# Changing a minibinder against thioredoxin, variant by variant

The target is thioredoxin.

Target sequence: MATQTAKTDRVVSLDDDDLETVVEDSSVALVEFYTEWCGTCKRMKPVLEALAEDTDATVLTIDIESNLETAIEFGAQSTPTFVLFVDGQPVKQLRGGQNEQALRDLIAQYHD

Starting binder: RRKKFSFKDFLEFFQRFFEQYEKKSDKAEEFAELLDDLVGNDGDDEDIILDEIERILAEKFDSPRFVRLFKKFKEEYRKNNSQ

Predicted complex (target, then binder):
């Protein structure tokens, strides 16, 4: 069991400019823009881990301090900001903390 | 082809970021006015404007955290403009 799903069962923290590559490789990807000092982002952490384990979506986090260009591109000047990608395309953007079930429902909506 | 952002986009992003952190609206408004004044003087020397913002953050808003953050944002901006 330990070797069957080593690839995407975990929240992946992006470093630098790899967002396009990762979202293109995923049918559905949920991306959270965060900062280390964001309290709401801290509360989202267990939610994101559950989504990564329980759904087929790739779950990614982006530290704004190290990824300014991407943060500007998506207008992520409030944290958390979530962007859902489907086949590499951004289809939904949400600002602020989100309920786990709301994120699950959103992911399921694009999962056929 | 690289997605780029302007000096103005960079400053607006940092300003809004400061607003989210700084929950007292009078400080956020004061910072916005200072940025507007700096940019309104012209868009001539970006390095001078960047040095002024860093100095204002250190001296007026007493936030070494924001000085450090702004220095990181300057590095990313210069990376974006290295072409």
């Amino acid at each position: 069991m330990a070797t069957q799903t080593a690839k995407t069962d975990r929240v992946v923290s992006l470093d630098d400019d790899d967002l396009e590559t990762v979202v293109e490789d995923s049918s559905v990807a949920l991306v959270e823009f965060y900062t280390e000092w964001c309290g709401t982002c801290k509360r989202m952490k267990p939610v994101l881990e559950a989504l990564a384990e329980d759904t087929d979506a790739t779950v990614l986090t982006i530290d704004i301090e190290s990824n300014l260009e991407t943060a500007i591109e998506f207008g992520a000047q409030s944290t958390p900001t979530f962007v859902l990608f489907v086949d590499g395309q951004p289809v939904k953007q949400l600002r602020g903390g989100q309920n786990e079930q709301a994120l699950r429902d959103l992911i399921a909506q694009y999962h056929d | 082809r690289r997605k780029k952002f302007s000096f103005k986009d960079f400053l607006e992003f940092f300003q809004r970021f400061f607003e989210q952190y700084e929950k007292k609206s009078d400080k956020a408004e004061e910072f916005a006015e200072l940025l507007d004044d700096l940019v309104g003087n012209d868009g001539d020397d970006e390095d001078i404007i960047l040095d002024e913002i860093e100095r204002i953050l250190a001296e007026k808003f007493d936030s070494p955290r924001f000085v450090r953050l702004f220095k990181k944002f300057k590095e990313e901006y210069r990376k974006n403009n290295s072409q």

All structures and outcomes here are computed predictions, and none has been checked by experiment.

## 1. F13E+Q20K+N80D

In the starting design, the first reference, binder F13 sat in helix 1 against target I64, L68, A71, I72, A76 and Q77. Binder Q20 touched target S78, and binder N80 grazed target E69.

Once these changes were made, the predicted interaction was severely undermined, and no reliable pose emerged. Putting a charged glutamate into a largely hydrophobic patch is the likeliest cause, though it was not tested alone.

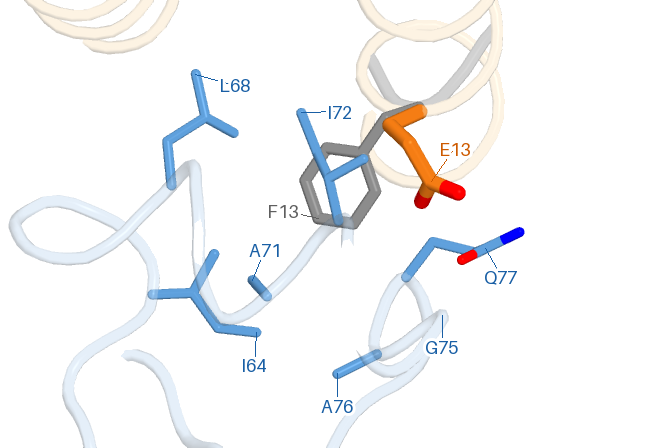
F13E laid onto the earlier pose near target L68, I72 and Q77, with the old side chain gray, the new one orange and target residues blue. The close-ups each come from a single predicted structure, whose polar contacts are dashed; the text goes by what most predictions agree on, which may be fewer bonds.

## 2. F10R+R16L

Both positions lie in binder helix 1, where F10 rested on target L68 and R16 on target Q77.

Carrying this pair, the modelled complex appeared far less stable than the reference and could not be placed with confidence. The swaps put charge beside a leucine and a greasy group beside a glutamine, and either mismatch could have hurt.

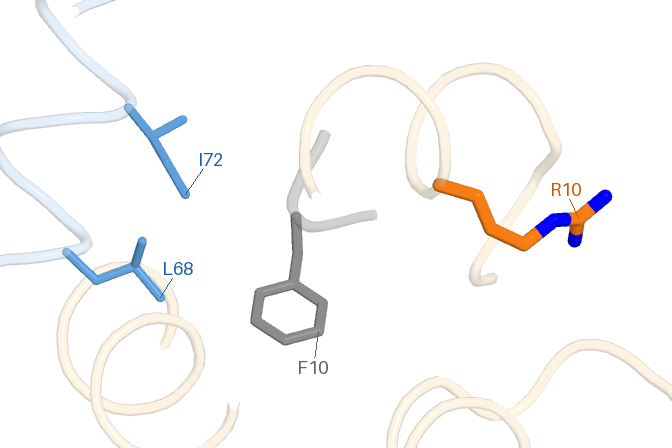
F10R laid onto the earlier pose, with target L68 and I72.

## 3. F13I+E76L

Binder F13 covered the target's hydrophobic patch, while binder E76, in helix 4, leaned on target L68.

The pair had essentially no predicted effect, although the pose shifted. Binder I13 reached only target I72, binder L76 met target L68 and E69, and binder Q20 gained a hydrogen bond to the target's T79 backbone. Binder F5, F10 and F17 each lost some packing, so gains and losses may have cancelled.

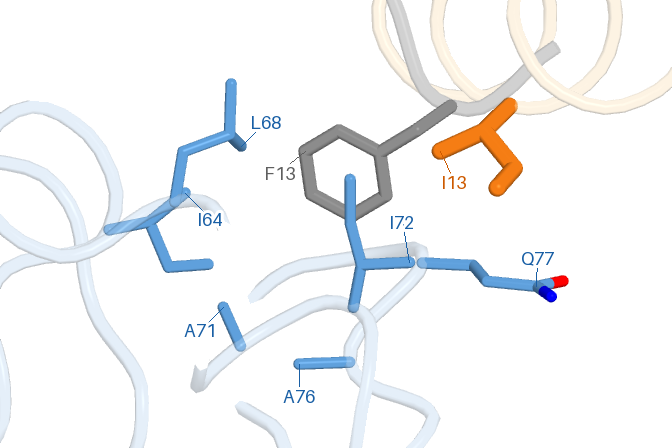
F13I with target I64, L68, I72 and Q77.

## 4. F5M+F13Y+K72S

Binder F5, in the N-terminal loop, lay on target E69 and I72. Binder F13 occupied the hydrophobic patch, and binder K72 just brushed target E65.

Binding of this variant was expected to decrease relative to the reference, and its pose was uncertain. Tyrosine's hydroxyl may be costly to bury, but the other changes could also be responsible.

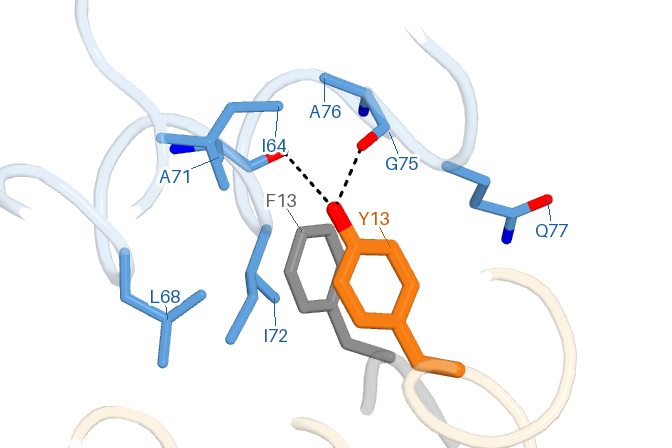
F13Y with target L68, A71, I72 and A76.

## 5. F5P+Y21H+E76L

Binder F5 touched target E69 and I72, binder Y21 in helix 1 touched target W37, and binder E76 touched target L68.

Given these changes, the binder was predicted to bind about the same. Its P5 held only target I72, its H21 kept target W37 and added a hydrogen bond to target T79, and its L76 stayed on target L68. Preserving most of the packing probably explains the tie.

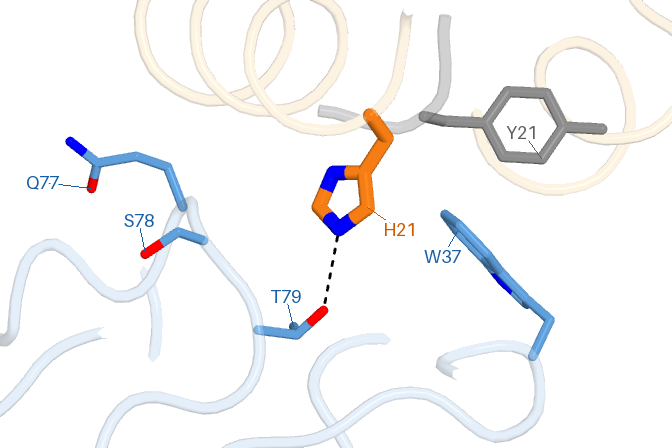
Y21H with target W37 and T79.

## 6. R2G+F13H+L69F+F73L

Binder R2 barely reached target E69, and binder F13 covered the hydrophobic patch. In binder helix 4, L69 met target E65 and F73 met target I64 and L68.

With all four changes, the predicted interaction was weakened, leaving no trustworthy pose. Histidine is smaller and more polar than phenylalanine and may suit the patch poorly, but the blame cannot be divided.

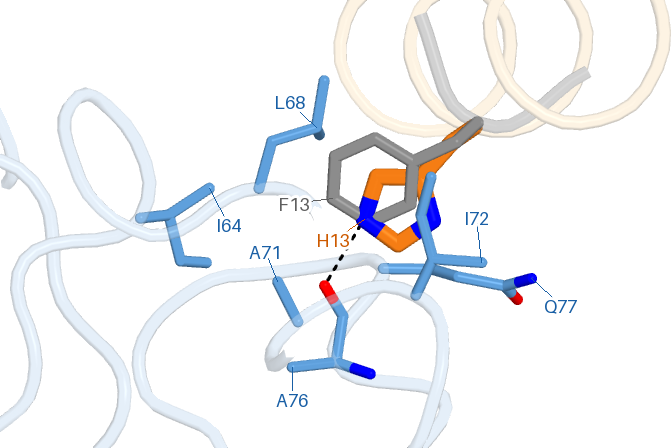
F13H with target I64, L68, I72 and Q77.

## 7. R1S+F10M+R16K

Binder R1 had no lasting target contact, binder F10 lay against target L68, and binder R16 against target Q77.

This modelled complex appeared more stable and became the reference. Binder M10 and K16 kept the same partners, and S1 remained free. Unlike the swaps in variant 2, these preserved hydrophobicity at position 10 and charge at 16. The contacts do not explain the gain, however: the only addition put binder E76 near the like charge of target E69.

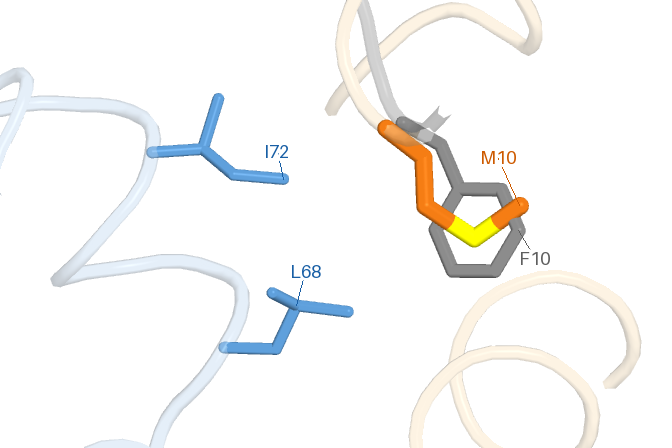
F10M with target L68 and I72.

## 8. Q20N+F73L

In the new reference, binder Q20 touched target S78 and hydrogen-bonded to the target's T79 backbone. Binder F73 rested on target L68.

The pair was predicted to be favorable and was carried forward. Binder N20 kept target S78 but bonded to the target's Q77 backbone instead, while binder L73 retained target L68. Binder E76 gained packing on target E69, and binder F13 and L69 lost some contacts. The shorter amide may fit this target loop better, though neither change was isolated.

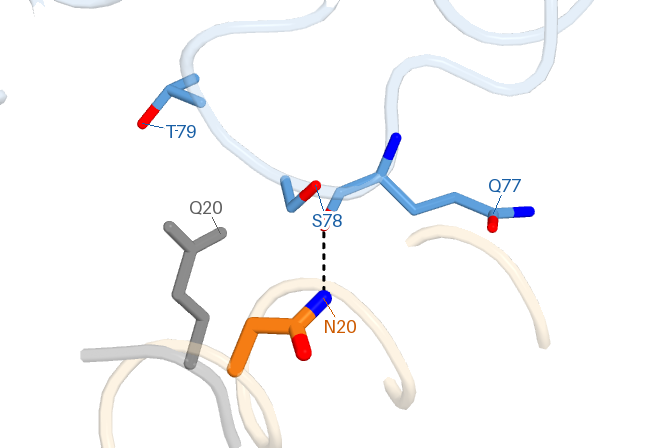
Q20N with target Q77, S78 and T79.

## 9. R68Y

Binder R68, in helix 4, formed a salt bridge with target E65.

With tyrosine there, binding was expected to fall below the reference. Binder Y68 made no consistent target contact. Since this was the only change, the loss can be assigned to it, most likely because a neutral ring cannot replace the charge pair.

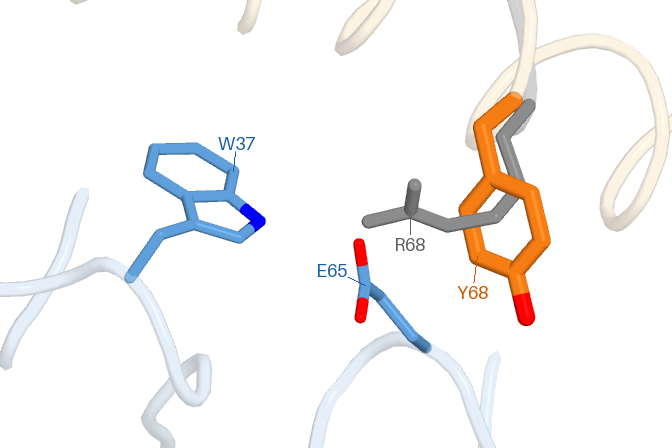
R68Y with target W37 and E65.

## 10. F13W+F17I+N20R+R68E

Binder F13 touched target A71, I72, A76 and Q77, and binder F17, a turn further along, touched target W37, I64, Q77 and T79. Binder N20 bonded to the target's Q77 backbone, and binder R68 paired with target E65.

Given this set, the binder was predicted to bind far worse. Its W13 reached target I64 and L68 and hydrogen-bonded to the target's A76 backbone. However, binder I17 kept only target Q77, binder R20 lost the backbone bond, and binder E68 lost the salt bridge. Those losses plausibly outweighed anything tryptophan offered.

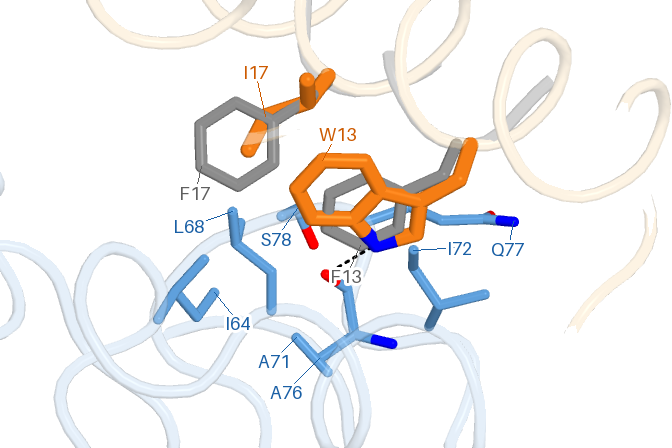
F13W and F17I with target I64, L68, I72 and Q77.

## 11. L69R+E76K

Binder L69 lightly touched target E65 and L68. Binder E76 pressed against target E69 despite their shared charge.

Once both became basic, the predicted interaction was badly undermined, with no dependable pose. Nearby target glutamates evidently did not guarantee a benefit from positive charge. Arginine may have disturbed nonpolar packing at binder position 69, but that remains a guess.

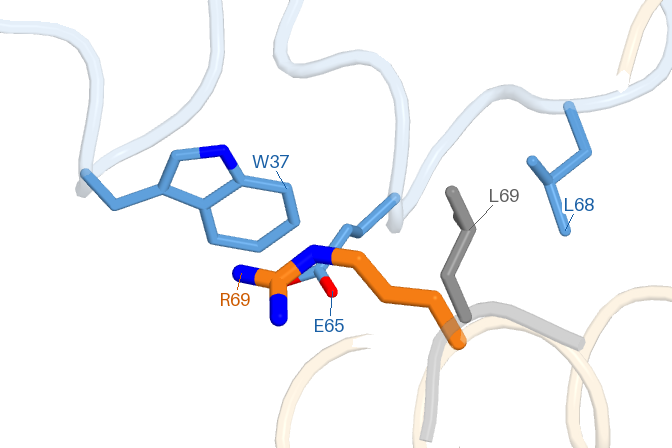
L69R laid onto the earlier pose, with target W37, E65 and L68.

## 12. K3R+F5P+E12D+R65D

Binder K3 and E12 had no persistent target contacts. Binder F5 lay on target E69 and I72, and binder R65, in helix 4, on target W37.

Carrying these changes, the modelled complex appeared more stable, and it became the reference. Binder P5 and D65 kept the old partners, while R3 and D12 stayed unengaged. Binder R2 gained a salt bridge to target E73, binder L69 regained target E65, and binder L73 lost target L68. Proline may have stiffened the loop and positioned R2, although no single change can take the credit.

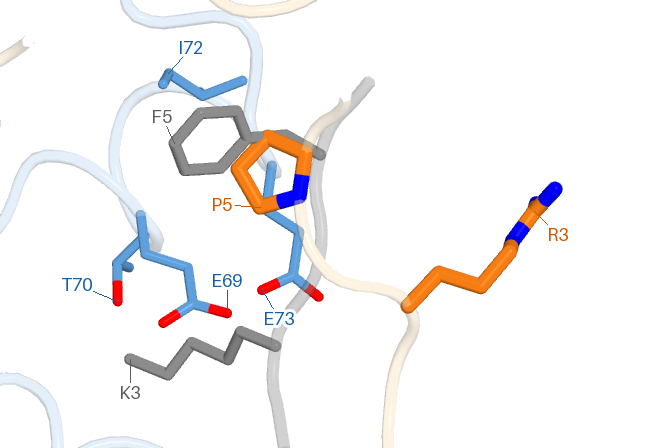
F5P and K3R with target E69, I72 and E73.

## 13. K4I+F13A+L69H

Binder K4 formed a salt bridge with target E69. Binder F13 touched target A71, I72, A76 and Q77, and binder L69 touched target W37 and E65.

The combination was predicted to be strongly unfavorable and yielded no convincing pose. Alanine would leave most of the ring's space empty, and losing a charge pair and a packing leucine could have compounded that.

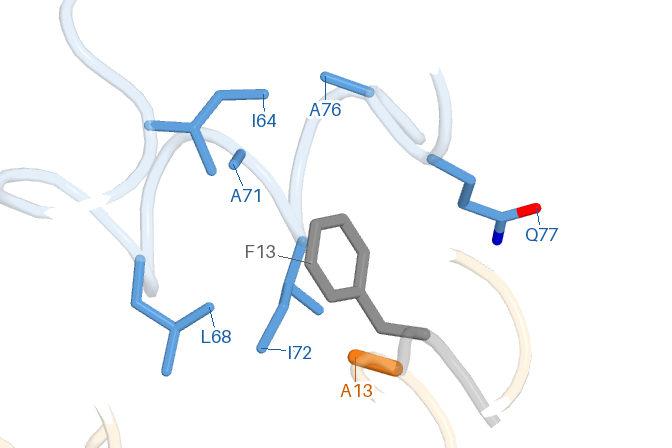
F13A with target A71, I72, A76 and Q77.

## 14. E76L

Binder E76 still sat against target E69, acid beside acid.

With this change alone, binding was expected to increase, and the variant became the reference. Binder L76 packed against target L68 and E69, and binder F13 and L73 both recovered target L68. Leucine probably relieved repulsion while completing a hydrophobic cluster. Its ties in variants 3 and 5 came with other changes and an earlier reference, which may have hidden the benefit.

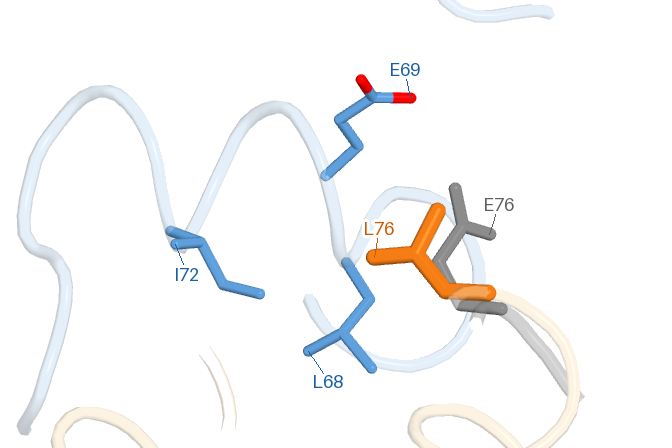
E76L with target L68, E69 and I72.

## 15. D37Q+K71R

Neither binder D37, in helix 2, nor binder K71, in helix 4, made steady contact with the target.

Given this pair, the binder was predicted to bind much as before, so the reference stayed. The new side chains were equally unengaged, which probably explains why they mattered little.

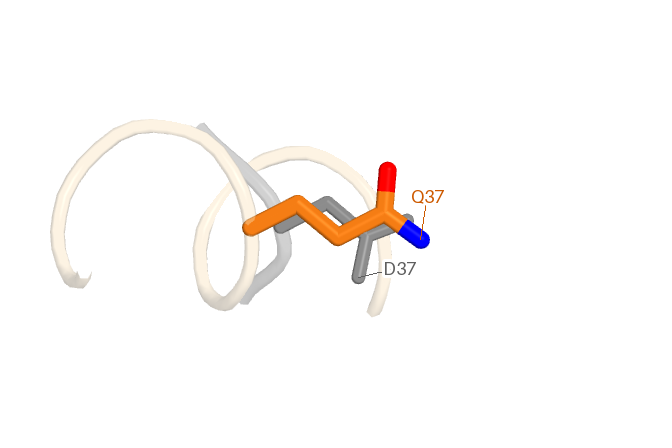
D37Q, with no target residue near enough to draw.

## 16. M10R+F13Y+N20D

Binder M10 grazed target I72, and binder F13 touched target L68, A71, I72, A76 and Q77. Binder N20 bonded to the target's Q77 backbone and touched target S78.

Once these changes were made, the predicted interaction was weakened. Binder R10 gained a salt bridge to target E69, and binder Y13 kept the ring's contacts while bonding to the target's A76 backbone. Binder D20 only skimmed target Q77 and S78, perhaps because aspartate lacks the amide's hydrogen-bond donor. The new polar contacts may also have failed to repay the cost of shedding water.

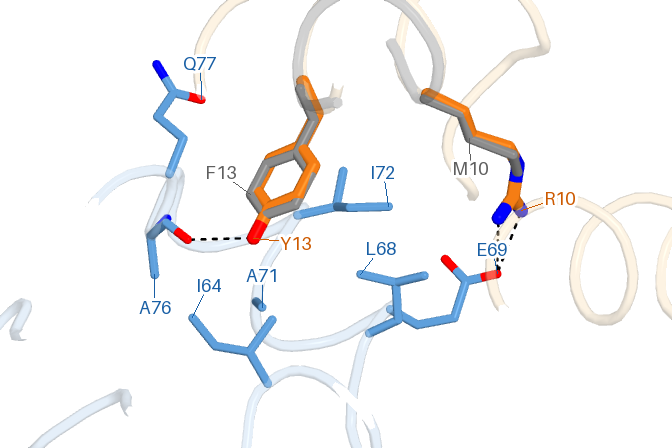
F13Y and M10R with target L68, E69, I72 and A76.

## 17. R2F+K4D+N20W+R68L

Binder R2 formed salt bridges with target E20 and E73, and binder K4 brushed target E69. Binder N20 held the target's Q77 backbone, and binder R68 paired with target E65.

Carrying these changes, the modelled complex appeared far less stable and had no credible pose. Stripping positive charge from an interface with an acidic target probably hurt, as may replacing a small amide with tryptophan.

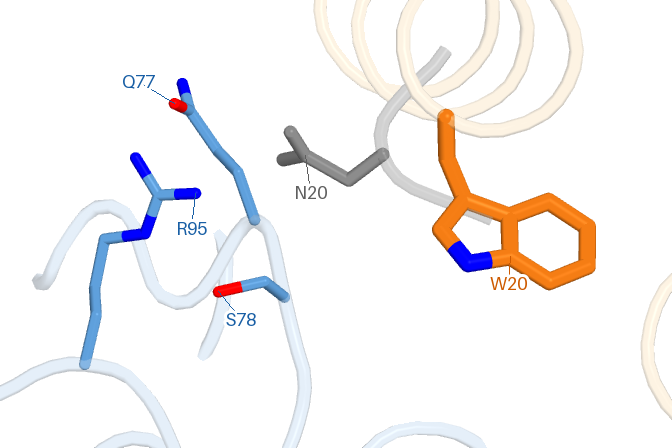
N20W laid onto the earlier pose, with target Q77, S78 and R95.

## What the predictions favor for thioredoxin

The best design was variant 14, which carried R1S+K3R+F5P+F10M+E12D+R16K+Q20N+R65D+F73L+E76L. It was predicted to bind far better than the starting binder, with a confidently modelled interface.

Final binder: SRRKPSFKDMLDFFQKFFENYEKKSDKAEEFAELLDDLVGNDGDDEDIILDEIERILAEKFDSPDFVRLFKKLKELYRKNNSQ

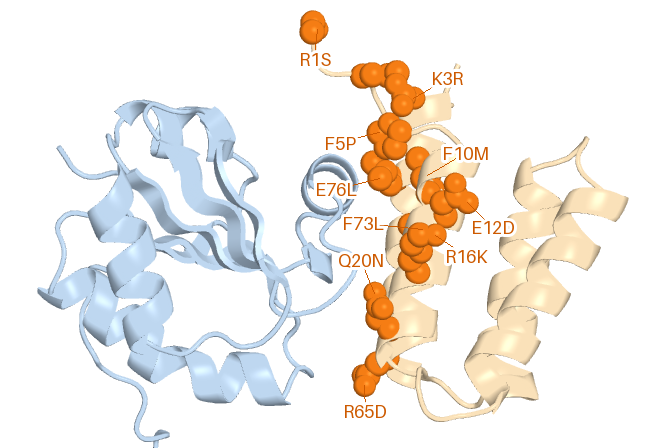
The final complex, with the target pale blue, the binder pale orange and side chains differing from the start as orange spheres.

The predictions favored a hydrophobic center. Binder F13 covered the patch around target L68 and I72, supported by binder P5, L73 and L76. Binder F17, Y21 and F66 gathered around target W37. No variant replacing F13 improved on its reference, and only the one with isoleucine tied, though all included other changes.

Around that center, they favored specific polar partners: binder R68 for target E65, binder R2 for target E20 and E73, and a small amide at binder position 20 for the target's Q77 backbone. The firmest evidence, from single changes, supported arginine at binder position 68 and leucine at 76.

The clearest things to avoid were breaking the salt bridge to target E65 and leaving an acid at binder position 76. More tentatively, the predictions disfavored polar or tiny side chains at binder position 13, arginine at 10, and replacing binder F17 or L69.